The target was glutathione transferase from Mucoraceae.

Target sequence: MFPKVTLHYFLVPGKRTTIARGENVKLLLVDAGIEHEYVRHRLDKENWPITKKALEDSGYYAATLPYVEIEGKKYGQTVPIMRYICKKLGKYMAKNDEDEQYLDALSDISYDWHKKINLTYFASAEVRKAHETTEMVKYLSLFEKVYSDREGPYILGEEITYTDFLIYHLIDDEEQTKKLDAYPSLKKFVETFEERSNIKAYLPTLGQNKHL

Starting minibinder: SSEEEAEDYAIITLFSFMEDNGIDSIKDVIAKLEYDEDNIDPDYDIYTLYVYDLDGKLLLEVPIEV

The predicted pose of the binder on its target:
Amino acid sequence: MFPKVTLHYFLVPGKRTTIARGENVKLLLVDAGIEHEYVRHRLDKENWPITKKALEDSGYYAATLPYVEIEGKKYGQTVPIMRYICKKLGKYMAKNDEDEQYLDALSDISYDWHKKINLTYFASAEVRKAHETTEMVKYLSLFEKVYSDREGPYILGEEITYTDFLIYHLIDDEEQTKKLDAYPSLKKFVETFEERSNIKAYLPTLGQNKHL
Amino acid sequence: SSEEEAEDYAIITLFSFMEDNGIDSIKDVIAKLEYDEDNIDPDYDIYTLYVYDLDGKLLLEVPIEV
């Protein structure tokens, strides 16, 4: 049985999607059935900045959100956290070095896509609109090809890996989960992912945490 | 990096503001995140989040200290 995880992340109000990097960790914990507590930090100076300073003063090298606590130890950075948990579970990982490198490379590419999405929040309406026909199409087309490469709904085939959580999150952030008719392999992936029993139960709750 | 952290803070601040003010879509606002190049405090980088309506009226102006 995997030990209890304390997930630390920002309080993300009102969002009905999986926006923000800490939600990738939450999706993994949910799908895996790992007992966890989700500690939500407010952004104001009397909450997270104080905690951040205390962590830095204690010598913690990754005093950013998200981080997790597992058996009294702190682990930072979204994808490294996810890989650590998956390795300890013996699940959600590639089964050979070539596929593991492939997942690592796709994880890095997914971060580039994440950065493009974030830029749209601070862009003109014209640049946001252009994103939908340029960067978004680029990444959806890239991952359509990735997902078409093997039999089964996931990147490596029939079994989900940590990278699949990253790609689902980004499709959801682009608000494209219901608009994938042009991307049949991604459509199959998203539909299958959302029907995973623990995921299906979780997704409707995303907007309900706005006052925690 | 401090820029990436400031972006995360700003995005979450933006969505919190939208919710508190009944703004249903990001398409109904224009947000800008600007770095304060004149900041001399060695402990912080300072950014400012600006949020406007589509007519250019300023709705929110808040510092983001990272």

Every structure and outcome here was computed, not measured in an experiment.

The first mutant, p.Ile11Thr, changed a residue in the binder's first helix that rested against target Asn118, Tyr121 and Phe122. It was expected to be a weaker binder than the starting design, which remained the reference. Its position on the target was uncertain, but the smaller, polar threonine probably suited this largely aromatic patch less well.

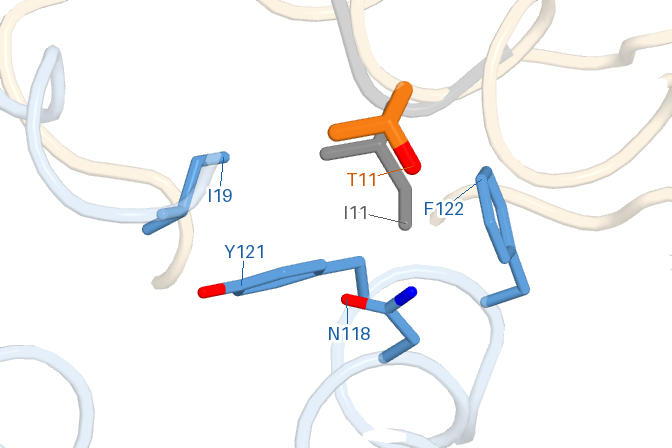
Binder p.Ile11Thr, with the old side chain in gray, the new one in orange, and target Ile19, Asn118, Tyr121 and Phe122 in blue. Only one of the repeated predictions is pictured each time, with dashes for its possible hydrogen bonds; the description keeps to bonds found in a majority of the models.

In a binder loop, p.Val29Thr replaced a valine that only grazed target Arg128. A weaker binder was expected. The mutant could not be placed reliably, and so slight an original contact did not explain the loss.

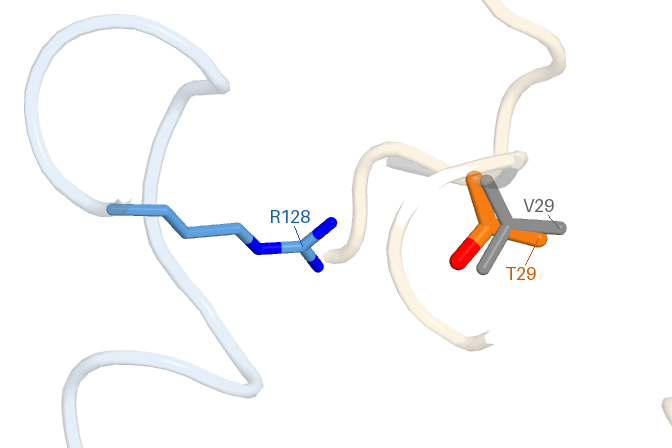
Binder p.Val29Thr beside target Arg128.

Back on the helix, p.Phe15Ile exchanged a ring that lay against target Tyr121. This mutant was expected to be a much stronger binder and became the reference. Isoleucine touched both Tyr121 and Ile19 of the target, and the binder shifted, forming hydrogen bonds from its Ser2 to target Lys52 and from its Glu5 to the backbone of target Leu65. The more compact side chain may have let the helix settle better.

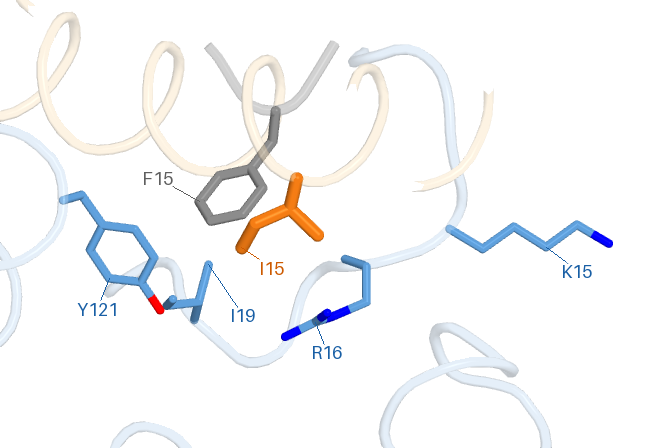
Binder p.Phe15Ile with target Arg16, Ile19 and Tyr121.

The mutation p.Ser16Gln lengthened a helix residue that hydrogen-bonded to the backbone of target Pro13. The expected result was a weaker binder. Glutamine still touched the proline but lacked that bond, and the binder moved, losing the new hydrogen bonds from its Ser2 and Glu5. Serine's short reach seemed a better match for the nearby backbone.

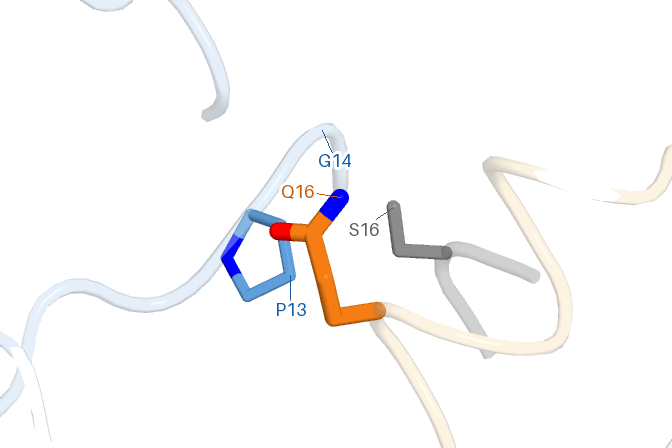
Binder p.Ser16Gln with target Pro13 and Gly14.

With p.Glu7Ile, the helix traded away a glutamate that formed a salt bridge with target Arg21 and a hydrogen bond with target Asn118. It was expected to make a much weaker binder. The binder shifted, and isoleucine merely brushed target Asn118 and Phe122. The likely problem was that a hydrocarbon side chain could replace neither polar interaction.

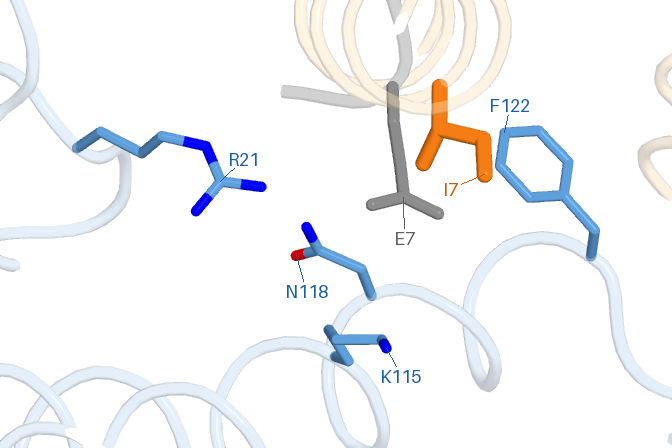
Binder p.Glu7Ile with target Arg21, Asn118 and Phe122.

Next, p.Lys27Asp reversed the charge of a binder loop residue that made only glancing contact with target Arg128 and Glu132. Expected to be a stronger binder, this mutant became the reference, carrying p.Phe15Ile with it. Aspartate sat against target Ala125 and formed a salt bridge with Arg128, plausibly turning a repulsion into an attraction.

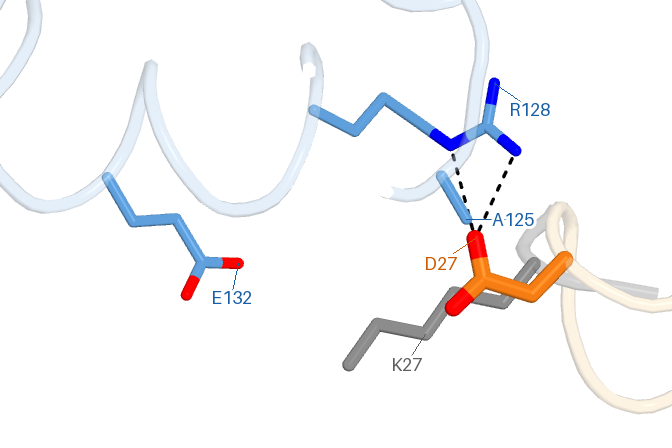
Binder p.Lys27Asp with target Ala125, Arg128 and Glu132.

Another charge reversal, p.Glu5Arg, altered a helix residue that touched target Thr64 and hydrogen-bonded to the backbone of target Leu65. Here a much weaker binder was expected. Arginine kept the threonine contact without the hydrogen bond, and binder Glu7 lost its links to target Arg21 and Asn118 as the binder moved. The site appeared to need a hydrogen bond acceptor, which arginine's side chain could not supply.

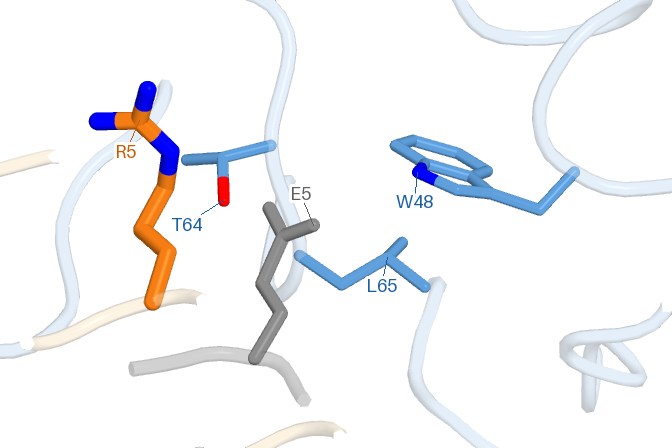
Binder p.Glu5Arg with target Trp48, Thr64 and Leu65.

At the binder's C-terminus, p.Val66Ile enlarged a residue that leaned on target Leu43 and hydrogen-bonded through its backbone to target Lys52. The mutant was expected to be about as strong a binder as the reference and was not kept. Both contacts survived, suggesting that the extra carbon was tolerated but added little.

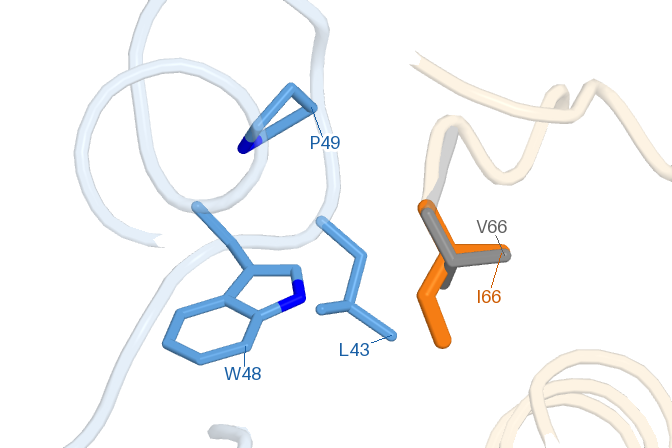
Binder p.Val66Ile with target Leu43, Trp48 and Pro49.

Next door, in the binder's third strand, p.Glu65Lys replaced a residue that paired backbone to backbone with target Leu43, lay against target Asp44 and Lys45, and hydrogen-bonded to the latter's backbone. The expectation was a weaker binder. Lysine touched target Pro49 instead of those partners. A positive charge near target Lys45 may have unsettled the strand pairing.

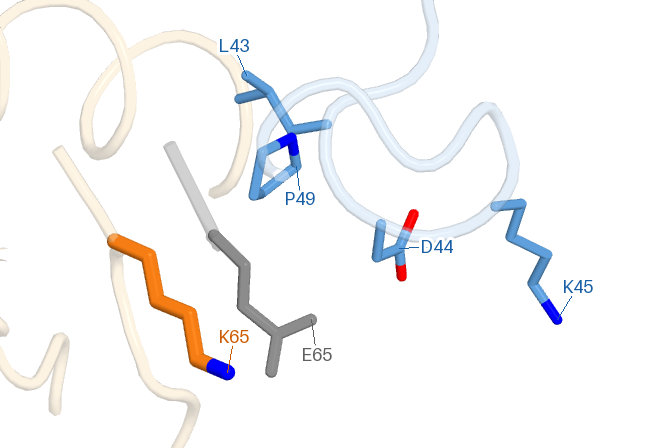
Binder p.Glu65Lys with target Leu43, Asp44, Lys45 and Pro49.

The loop mutation p.Tyr44Trp enlarged a binder ring that rested on target Lys45 and Pro49. Neither a stronger nor a weaker binder was expected, so the reference stood. Tryptophan retained only the proline contact, which suggested that this spot could accommodate either aromatic side chain.

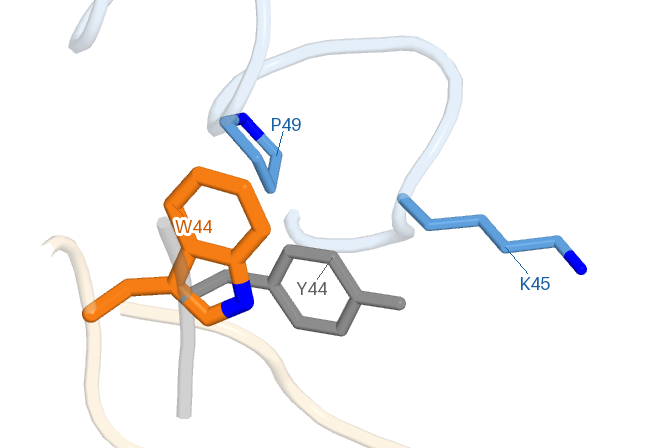
Binder p.Tyr44Trp with target Lys45 and Pro49.

The mutant p.Ile11Met revisited the helix isoleucine, by now nestled among target Ile19, Asn118, Tyr121 and Phe122. It was expected to be a far weaker binder. Methionine lost touch with target Phe122, and binder Glu7 lost its salt bridge to target Arg21. Together with the threonine result, this implied that isoleucine's size and branched shape mattered alongside its hydrophobicity.

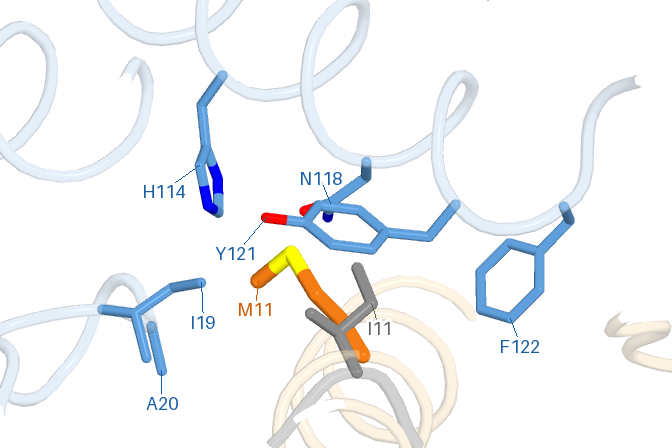
Binder p.Ile11Met with target Ile19, Asn118, Tyr121 and Phe122.

Also on the helix, p.Tyr9Leu swapped out a ring that contacted target Phe10 and Leu43. A much weaker binder was the expected outcome. Leucine reached both partners, but binder Glu5 and Glu7 lost their bonds to target Leu65 and Arg21, respectively. Perhaps the broad ring had helped hold the helix in position for those polar contacts.

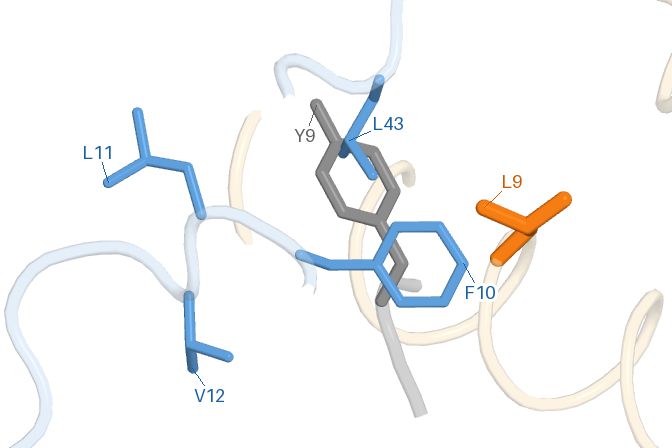
Binder p.Tyr9Leu with target Phe10, Val12 and Leu43.

In the binder's first strand, p.Leu33Lys put a charge where leucine had met target Phe122. This was expected to give a much weaker binder. Lysine still touched the ring, but the binder shifted and its Asp8 lost hydrogen bonds to target Asn118 and the Arg21 backbone. Holding a charge against a hydrophobic surface was probably costly.

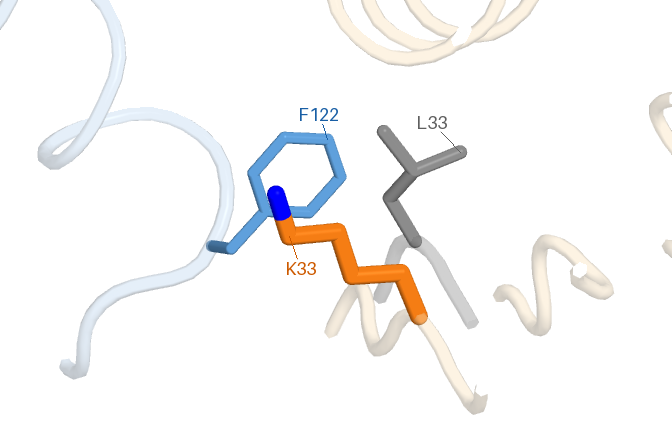
Binder p.Leu33Lys beside target Phe122.

The mutation p.Ile15Phe restored the original helix residue where isoleucine touched target Ile19 and Tyr121. The mutant was expected to be a far weaker binder. Phenylalanine contacted both residues, yet binder Glu7 lost its salt bridge to target Arg21, and binder Asp8 lost its bond to that residue's backbone. Bulk here again seemed to affect contacts farther along the helix.

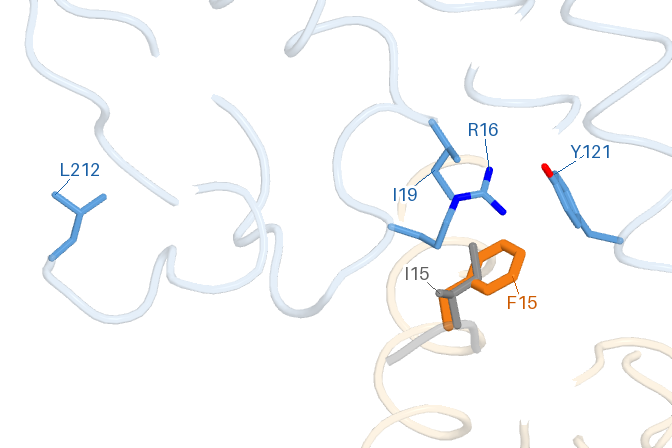
Binder p.Ile15Phe with target Ile19, Tyr121 and Leu212.

With p.Asp27Ile, a hydrophobic side chain replaced the loop aspartate that touched target Ala125 and paired with target Arg128. A weaker binder was expected. Isoleucine only skimmed the arginine, supporting the idea that negative charge gave aspartate its advantage over both lysine and isoleucine.

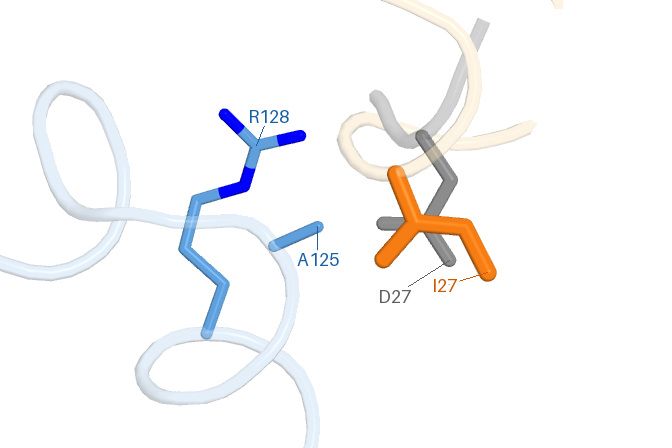
Binder p.Asp27Ile with target Ala125 and Arg128.

In the binder's second strand, p.Leu49Arg changed a leucine that scarcely reached target Phe122. The result was expected to be a much weaker binder. Arginine hydrogen-bonded to the backbone of target Asn118, with the binder docked in a different arrangement. The leucine's faint contact did not explain so large a loss, though it may have supported the binder's own fold.

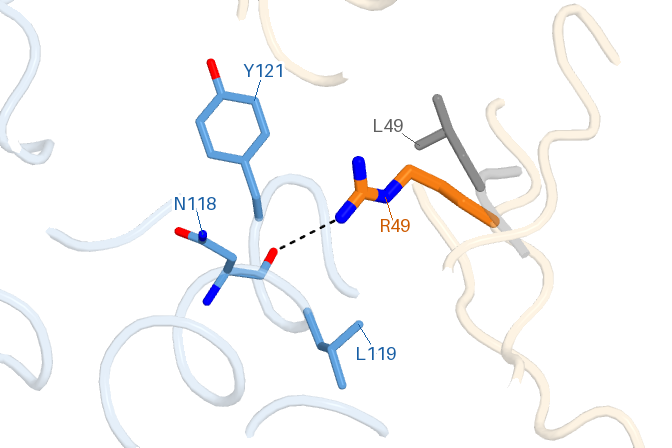
Binder p.Leu49Arg, with the old binder overlaid on the new placement, near target Asn118, Leu119 and Tyr121.

The best design overall was p.Phe15Ile/p.Lys27Asp, which was expected to be a much stronger binder than the starting design.

Final sequence: SSEEEAEDYAIITLISFMEDNGIDSIDDVIAKLEYDEDNIDPDYDIYTLYVYDLDGKLLLEVPIEV

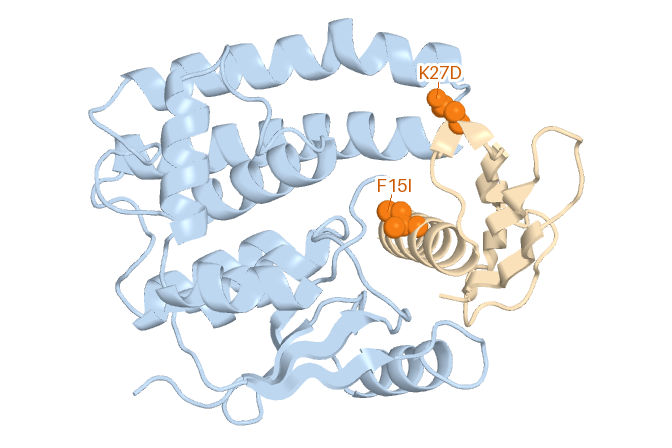
The whole final complex, with the target in pale blue, the binder in pale orange and the p.Phe15Ile/p.Lys27Asp side chains as orange spheres.

For this target, the predictions favored a binder whose first helix carried much of the interface, combining acidic and closely fitted nonpolar side chains. Binder Glu5 bonded to the backbone of target Leu65, while binder Glu7 and the untested Asp8 engaged target Arg21 and Asn118. Isoleucine was preferred at binder positions 11 and 15, against target Ile19 and Tyr121, along with tyrosine at 9 and the short serine at 16.

Beyond the helix, the predictions favored binder Asp27 opposite target Arg128, binder Glu65 alongside target Leu43 to Lys45, leucines at binder positions 33 and 49 near target Phe122, and valine at 29. Binder positions 44 and 66 tolerated conservative swaps. The changes to avoid were replacing the interface's acidic residues, putting positive charges near target Phe122, and assuming that one hydrophobic side chain could stand in for another along the helix.